# Nanobody mutations at the surface of a YtkA-like domain

Target, a YtkA-like domain-containing protein from Alkalicoccobacillus: MIVMKRNAYSLSLLLASTFLVLSACNSEQDAQMPVAEIIEVDIDIPESSPANETLSIPVQVTQGEEPVDDARDVVIEIWEYQDRENGSLEEAELQSDGIYQIEHEFGTDGIYLVQAHVTARDMHSMPTKPIIIGDVSEDDINAFNEAGGASSEEQGESNHHH

Starting nanobody: QVQLQESGGGLVQAGGSLRLSCAASGRTFRKFTMGWFRQAPGKEREFVAAINLFGRSTYDADSVKGRFAISRDNAKNTVYLQMNSLKPEDTAVYYCAALFIPGIPGDEDEYDYWGQGTQVTVSS

Computed backbone of the complex, before any changes:
Amino acid sequence: MIVMKRNAYSLSLLLASTFLVLSACNSEQDAQMPVAEIIEVDIDIPESSPANETLSIPVQVTQGEEPVDDARDVVIEIWEYQDRENGSLEEAELQSDGIYQIEHEFGTDGIYLVQAHVTARDMHSMPTKPIIIGDVSEDDINAFNEAGGASSEEQGESNHHH
Amino acid sequence: QVQLQESGGGLVQAGGSLRLSCAASGRTFRKFTMGWFRQAPGKEREFVAAINLFGRSTYDADSVKGRFAISRDNAKNTVYLQMNSLKPEDTAVYYCAALFIPGIPGDEDEYDYWGQGTQVTVSS
């Protein structure tokens, strides 16, 4: 899930856009009346993959329909279910068109979580996707899904109070 | 848990230089974005500089850009702030802070761990 921080400035921008519309005859259609669109982050991985193979993990970063080629950080966190403290962090490299990529080898069978930590446009987004690596029993997969799947694991890094 | 300890503060003449160090104890220093903040008497704490967990990306407040440089040495679990061309307005308590996994580096509310601070005093 994309997490968007909404600051008070977003509401102020909406108010400013209403004033600009009043002078539309020769006004610049290109002058942005920005509503602060969130960044969107998409992790393109399969539902499962064999162990001991290198997997490309492309992450697409967009704002609206435009690619974001200037993200300040794109960090991929990968951990085995219920073992986040031993997970890895890898910096993803821009390929082109807002796609940031790592190559990763999963060494053991298991349920893994892949989270993309993206900082761009003064926003932070951190979607998480699961991936099944190698042979994992149906009982273990069902238990993971019954516990909430990837959502059950997203709490470990954040200490933000509601 | 991570514990942070600043050192290297002191009194320095305007135009001079000073290097702050922040030693981290704990097992996952390399997984933190590290930041420096400062607070002058009677003022709000403000962002100074940050460096990502890989040491490749740095972030500087406009007030220190070109004068201060943040760096890190992951083998020594230490982050540094090199301060050059110091001005009296740089007088403050300087805090080292750590953010587990990148967020918004200038947002102090994102940082989970803080040092005790070290005083820097710049005389005119």

The target site lies mostly on strands. It combines acidic Asp73, Glu77, Glu90 and Glu91 with hydrophobic Val75 and Leu89, alongside Arg72, His117, Thr119 and His124. Target loops add Arg84, Gly87, Asp122 and Met126.

All structures here are predicted, and every outcome is computed from their interfaces rather than measured. Numbering is sequential along each chain, and residues below belong to the nanobody unless marked as the target's. Each candidate is compared with its parent, the best design so far.

## CDR3 and the neighboring CDR2

What does Ile104Leu do in CDR3?

Result: Predicted affinity rises, and Leu104 is kept. Isoleucine rests against target Asp122, while leucine also reaches target Met123. Moving the branch farther from the backbone may let this side chain fit the target loop better.

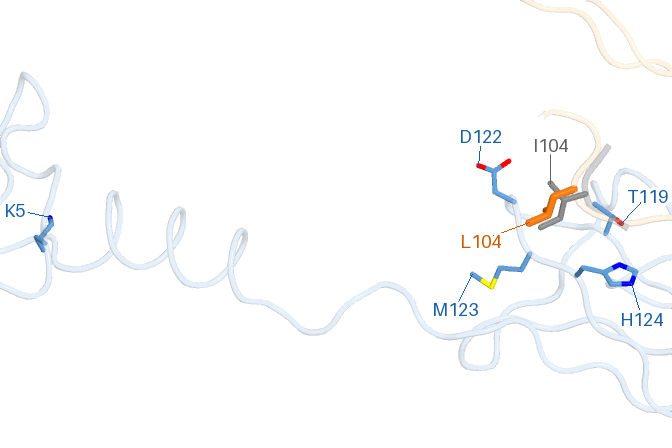
Ile104Leu near target Asp122 and Met123, with the old side chain gray, the new one orange and target residues blue. Only one of the repeated predictions is pictured each time, with dashes for its possible hydrogen bonds; the text goes by what most predictions agree on, which may be fewer bonds.

How do the CDR3 mutations Ile101Val and Gly106Pro fare together?

Result: The calculation favors the pair, and both enter the parent. Val101 keeps the contact with target His117 and adds target Met126. Pro106 meets target Asp122, where glycine has no steady partner, and may stiffen the loop.

The nanobody also shifts. Among other rearrangements, Tyr59 moves its hydrogen bond from target Asp73 to target Asp122, and Leu104 reaches target Arg72. This candidate alone cannot divide the credit between its mutations.

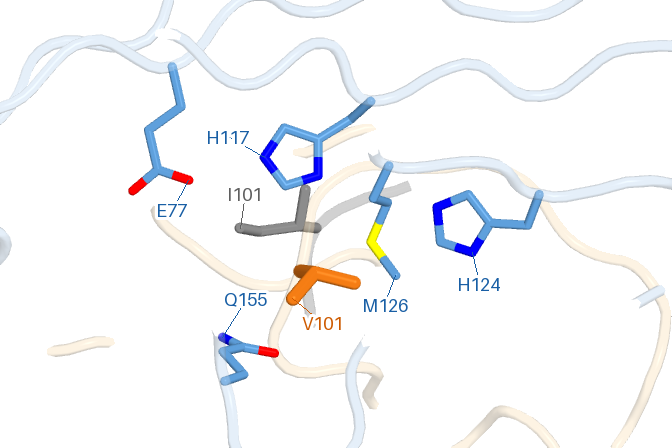
Ile101Val beside target His117 and Met126.

What follows from Arg56Lys in CDR2 with Gly103Asn in CDR3?

Result: Predicted affinity falls sharply, and the parent stands. In the parent, Arg56 forms a salt bridge with target Glu91, and Gly103 grazes target Asp73, Thr119 and His124. The candidate cannot be placed reliably, so its contacts are unknown. Lysine's shorter reach or crowding by asparagine could be responsible.

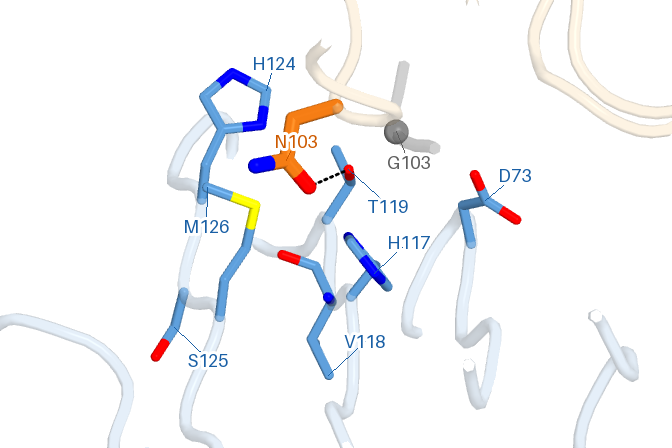
Gly103Asn with target Asp73, Thr119 and His124.

How does the model treat Tyr59Arg in CDR2 with Leu99Trp in CDR3?

Result: It rates the candidate far less likely to bind, so neither mutation stays. The parent's Tyr59 lies against target Arg72 and hydrogen-bonds to target Asp122, while Leu99 brushes target His124. No dependable arrangement emerges for the pair, leaving charge repulsion at 59 and excess bulk at 99 as possible causes.

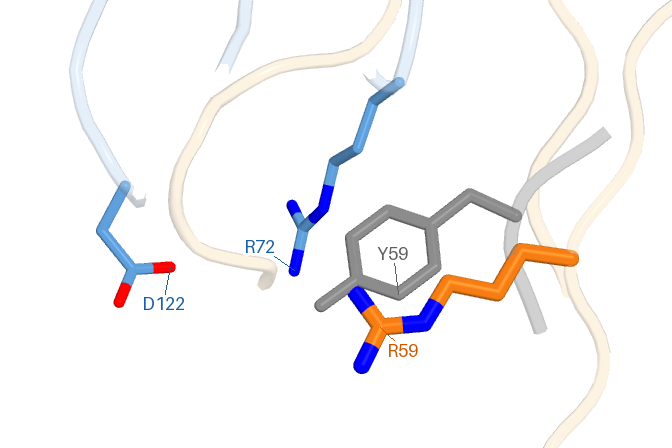
Tyr59Arg with target Arg72 and Asp122.

## CDR1, CDR2 and the target's charged residues

What happens with Lys31Arg in CDR1 and Leu53Pro in CDR2?

Result: This is a predicted gain, and both mutations are carried forward. Lys31 hydrogen-bonds to the backbone of target Glu85. Arg31 instead bonds to the backbone of target Gly87 and adds a salt bridge with target Glu77, still touching target Leu89. Pro53 gives up leucine's contacts with target Val75 and Leu89, while Ser57 gains a hydrogen bond to target Asp73.

Arginine's broad charged head can engage several acceptors at once, which plausibly suits this acidic surface, but neither mutation is tested alone.

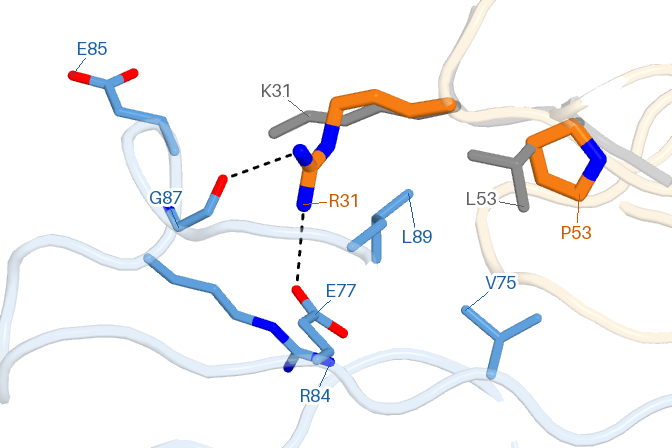
Lys31Arg and Leu53Pro near target Val75, Glu77, Gly87 and Leu89.

What does Tyr59Arg do by itself?

Result: The calculation disfavors it, and tyrosine stays. Arginine replaces the hydrogen bond to target Asp122 with a salt bridge, but also brings positive charge close to target Arg72. Neutral tyrosine probably serves these oppositely charged neighbors better.

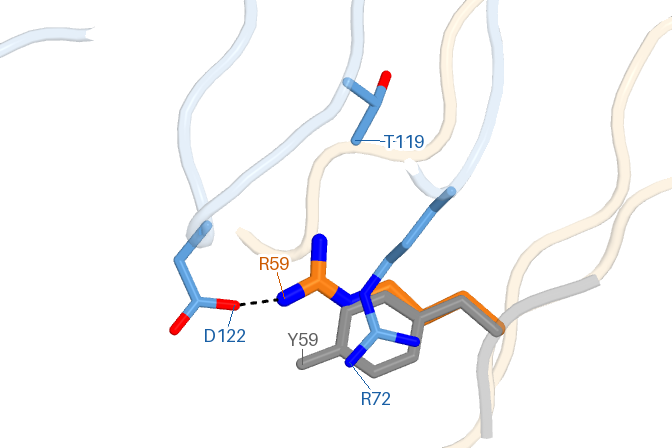
Tyr59Arg near target Arg72, Thr119 and Asp122.

## CDR3 positions 100 and 101

How does Val101Phe compare with the parent?

Result: It brings a large predicted loss and is dropped. The ring keeps valine's contacts with target His117 and Met126 and adds target His124. However, the nanobody moves, separating Ser57 from target Asp73 and Tyr59 from target Asp122. Accommodating the ring appears to cost hydrogen bonds elsewhere.

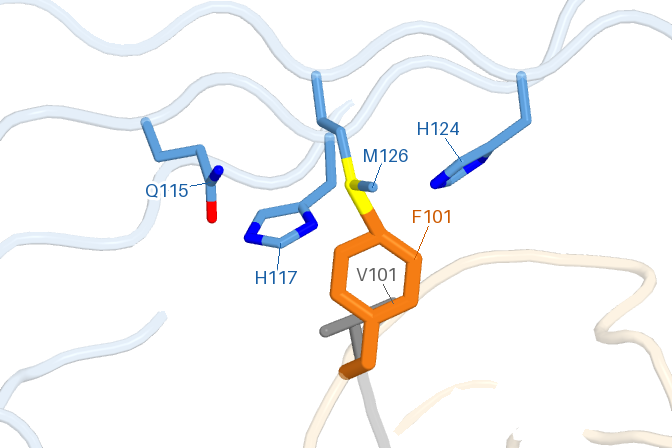
Val101Phe among target His117, His124 and Met126.

What about Val101Ile, which restores the starting residue?

Result: Predicted affinity drops steeply, so valine remains. Both side chains touch target His117 and Met126, and Tyr59 loses its packing against target Asp122. That small difference hardly explains the size of the loss, but the reversal isolates a preference for valine in this parent, possibly because space is tight.

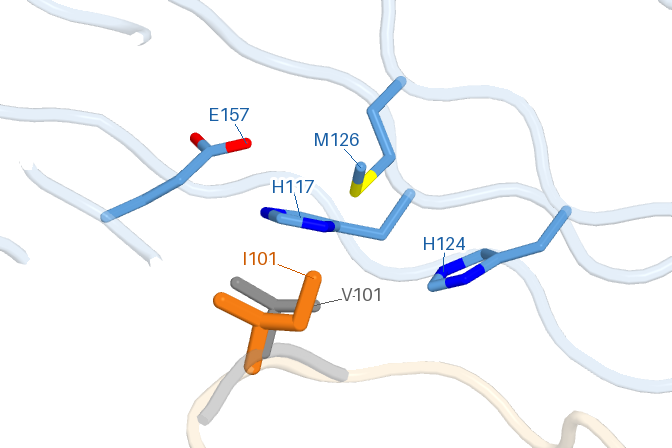
Val101Ile beside target His117 and Met126.

What is the effect of Phe100Arg, one position away?

Result: Predicted affinity is essentially unchanged, and the parent is retained. Phenylalanine has no lasting target contact in this parent, and arginine only skims target Glu157 and Ser158. Such a glancing approach to an opposite charge seems to add little.

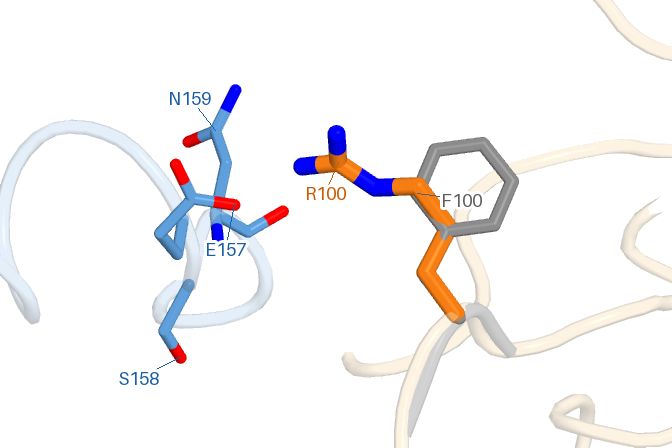
Phe100Arg near target Glu157 and Ser158.

## Positions 57, 32 and 101 across the three loops

How does Ser57Ala in CDR2 combine with Val101Phe?

Result: The pair is strongly disfavored by the calculation and is set aside. Alanine touches target Asp73 without serine's hydrogen bond, and Phe101 still meets target His117 and Met126. The Pro102 backbone gains a hydrogen bond to target His117, but Glu110 loses one to target His124, and Tyr59 no longer packs against target Asp122. The outcome resembles that of Val101Phe alone.

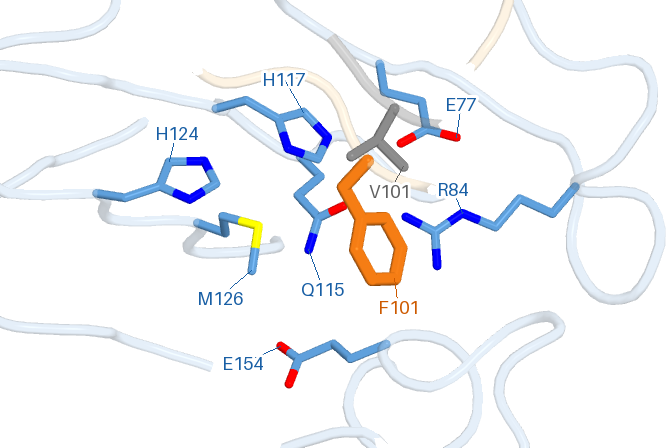
Val101Phe with target His117, His124 and Met126.

What does Ser57Ala do alone?

Result: The prediction stays about level, and serine is kept. Trading the hydrogen bond to target Asp73 for simple packing has little apparent cost, perhaps because water can satisfy the acid instead. This points to Phe101 as the source of the preceding loss.

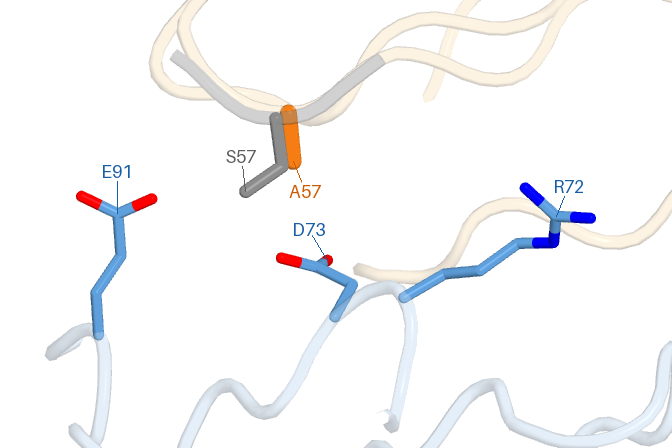
Ser57Ala beside target Asp73.

Where does Phe32Leu in CDR1, paired with Val101Phe, leave the design?

Result: By the model it is much less likely to bind, and the parent holds. Neither residue at 32 contacts the target steadily, and Phe101 only grazes valine's partners, target His117 and Met126. The nanobody shifts, losing the Ser57 and Tyr59 hydrogen bonds and the packing of Asn52 against target Asp73.

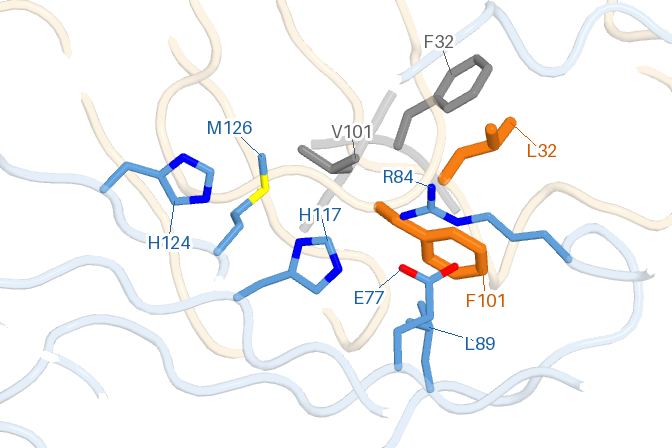
Val101Phe and Phe32Leu with target Leu89, His117 and Met126.

And Phe32Leu on its own?

Result: The predicted loss is large, so Phe32 stays. Contacts do not explain this, since neither side chain has a steady target partner. The aromatic ring may support the nanobody's own loops in their binding shape.

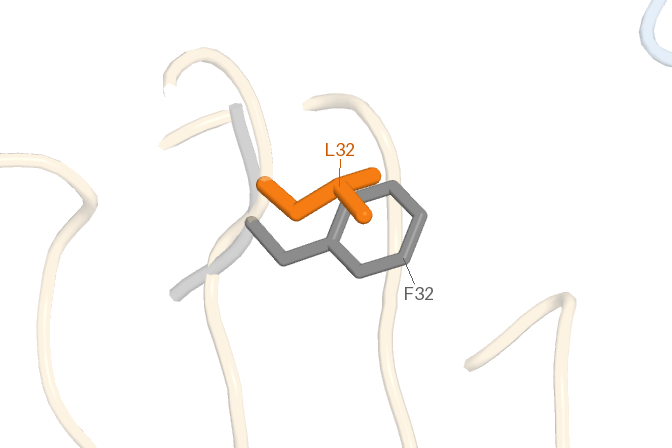
Phe32Leu, with no target residue close enough to be drawn.

## CDR2 and CDR3 over the target's strands

What comes of Phe54Leu in CDR2 with Pro102Tyr in CDR3?

Result: Predicted affinity falls far below the parent's, and both mutations are discarded. Phe54 spans target Val75, Leu89, Glu90 and Glu91, whereas leucine reaches only the last. Pro102 sits against target Val75, Leu89 and His117, with a backbone hydrogen bond to target His124, whereas tyrosine merely brushes target Met126. Both positions leave the hydrophobic patch, a likely cause, though their shares are unknown. Arg31 also ends up near the like charge of target Arg84.

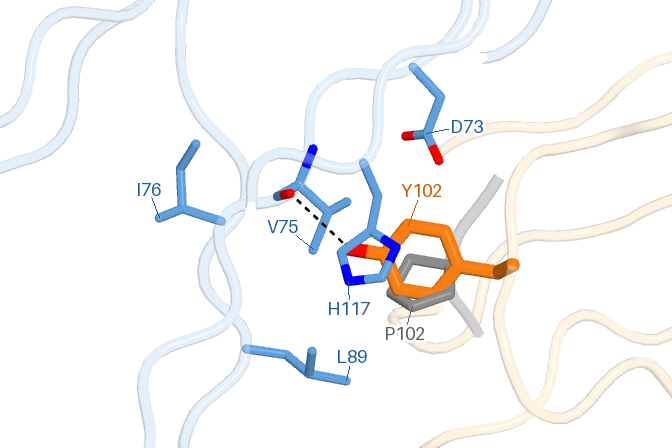
Pro102Tyr near target Val75, Leu89 and His117.

How do Arg56Tyr and Gly103Asp perform together?

Result: The calculation heavily disfavors them, leaving the parent in place. It finds no trustworthy binding geometry. Tyrosine cannot reproduce the salt bridge to target Glu91, and aspartate adds bulk and negative charge where glycine approaches target Asp73. Both candidates that alter 56 also alter 103, so either position could be the sensitive one.

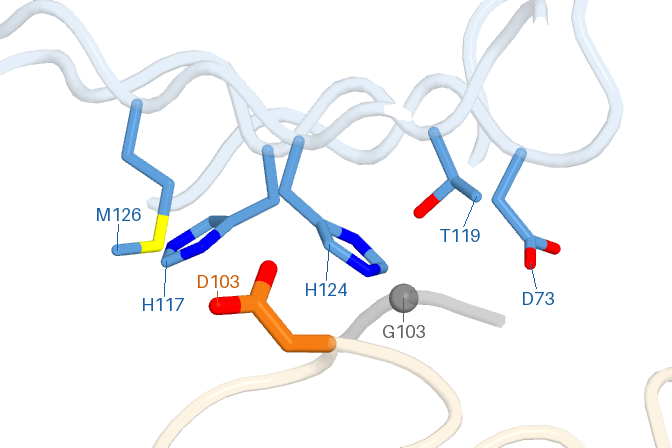
Gly103Asp with target Asp73, Thr119 and His124.

What does Leu99Phe do in CDR3?

Result: A large predicted loss follows, and leucine is retained. The ring turns a light touch on target His124 into fuller packing, but Glu110 loses its hydrogen bond to that histidine. Packing also disappears between Val101 and target Met126, and between Tyr59 and target Asp122. Extra bulk may displace the loop, an idea consistent with the earlier Leu99Trp pair.

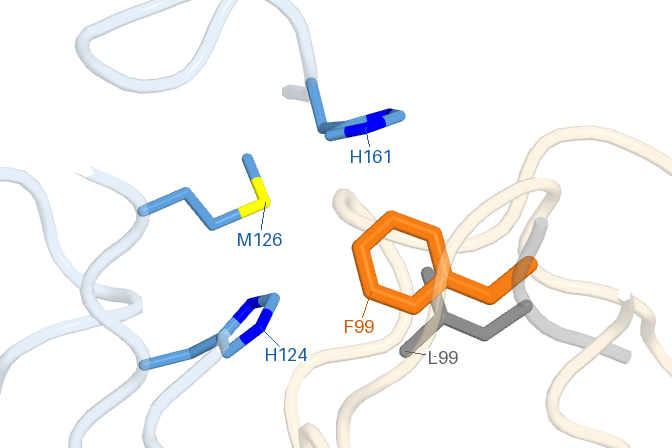
Leu99Phe beside target His124 and Met126.

## The whole interface

The best design overall: QVQLQESGGGLVQAGGSLRLSCAASGRTFRRFTMGWFRQAPGKEREFVAAINPFGRSTYDADSVKGRFAISRDNAKNTVYLQMNSLKPEDTAVYYCAALFVPGLPPDEDEYDYWGQGTQVTVSS

It carries Lys31Arg, Leu53Pro, Ile101Val, Ile104Leu and Gly106Pro. The calculation favors it far above the starting nanobody, with moderate confidence in the predicted interface.

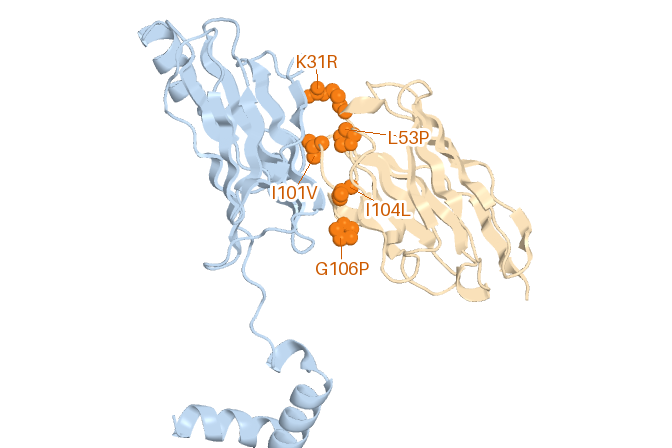
The final complex, with the target pale blue, the nanobody pale orange and mutated side chains as orange spheres.

The predictions favor a binder that covers target Val75 and Leu89 with hydrophobic rings, here Phe54 and Pro102. They also favor compact valine at 101 against target His117 and Met126, and leucine at 104, which ends up against target Arg72, Asp73 and Thr119.

Around this center, the favored design pairs Arg31 and Arg56 with target Glu77 and Glu91. Asn52 hydrogen-bonds to target Asp73 and Glu91, and Glu110 to target His124, while Pro106 rests on target Asp122. These individual contributions remain untested. Between target Arg72 and Asp122, the model prefers neutral tyrosine to arginine at 59.

The predictions argue against larger side chains at 99 and 101, against trading Phe32 for leucine, and against the paired mutations tried at 54 and 102 or at 56 and 103. They tolerate alanine at 57 and arginine at 100. On this surface, a new contact is best judged together with those it displaces.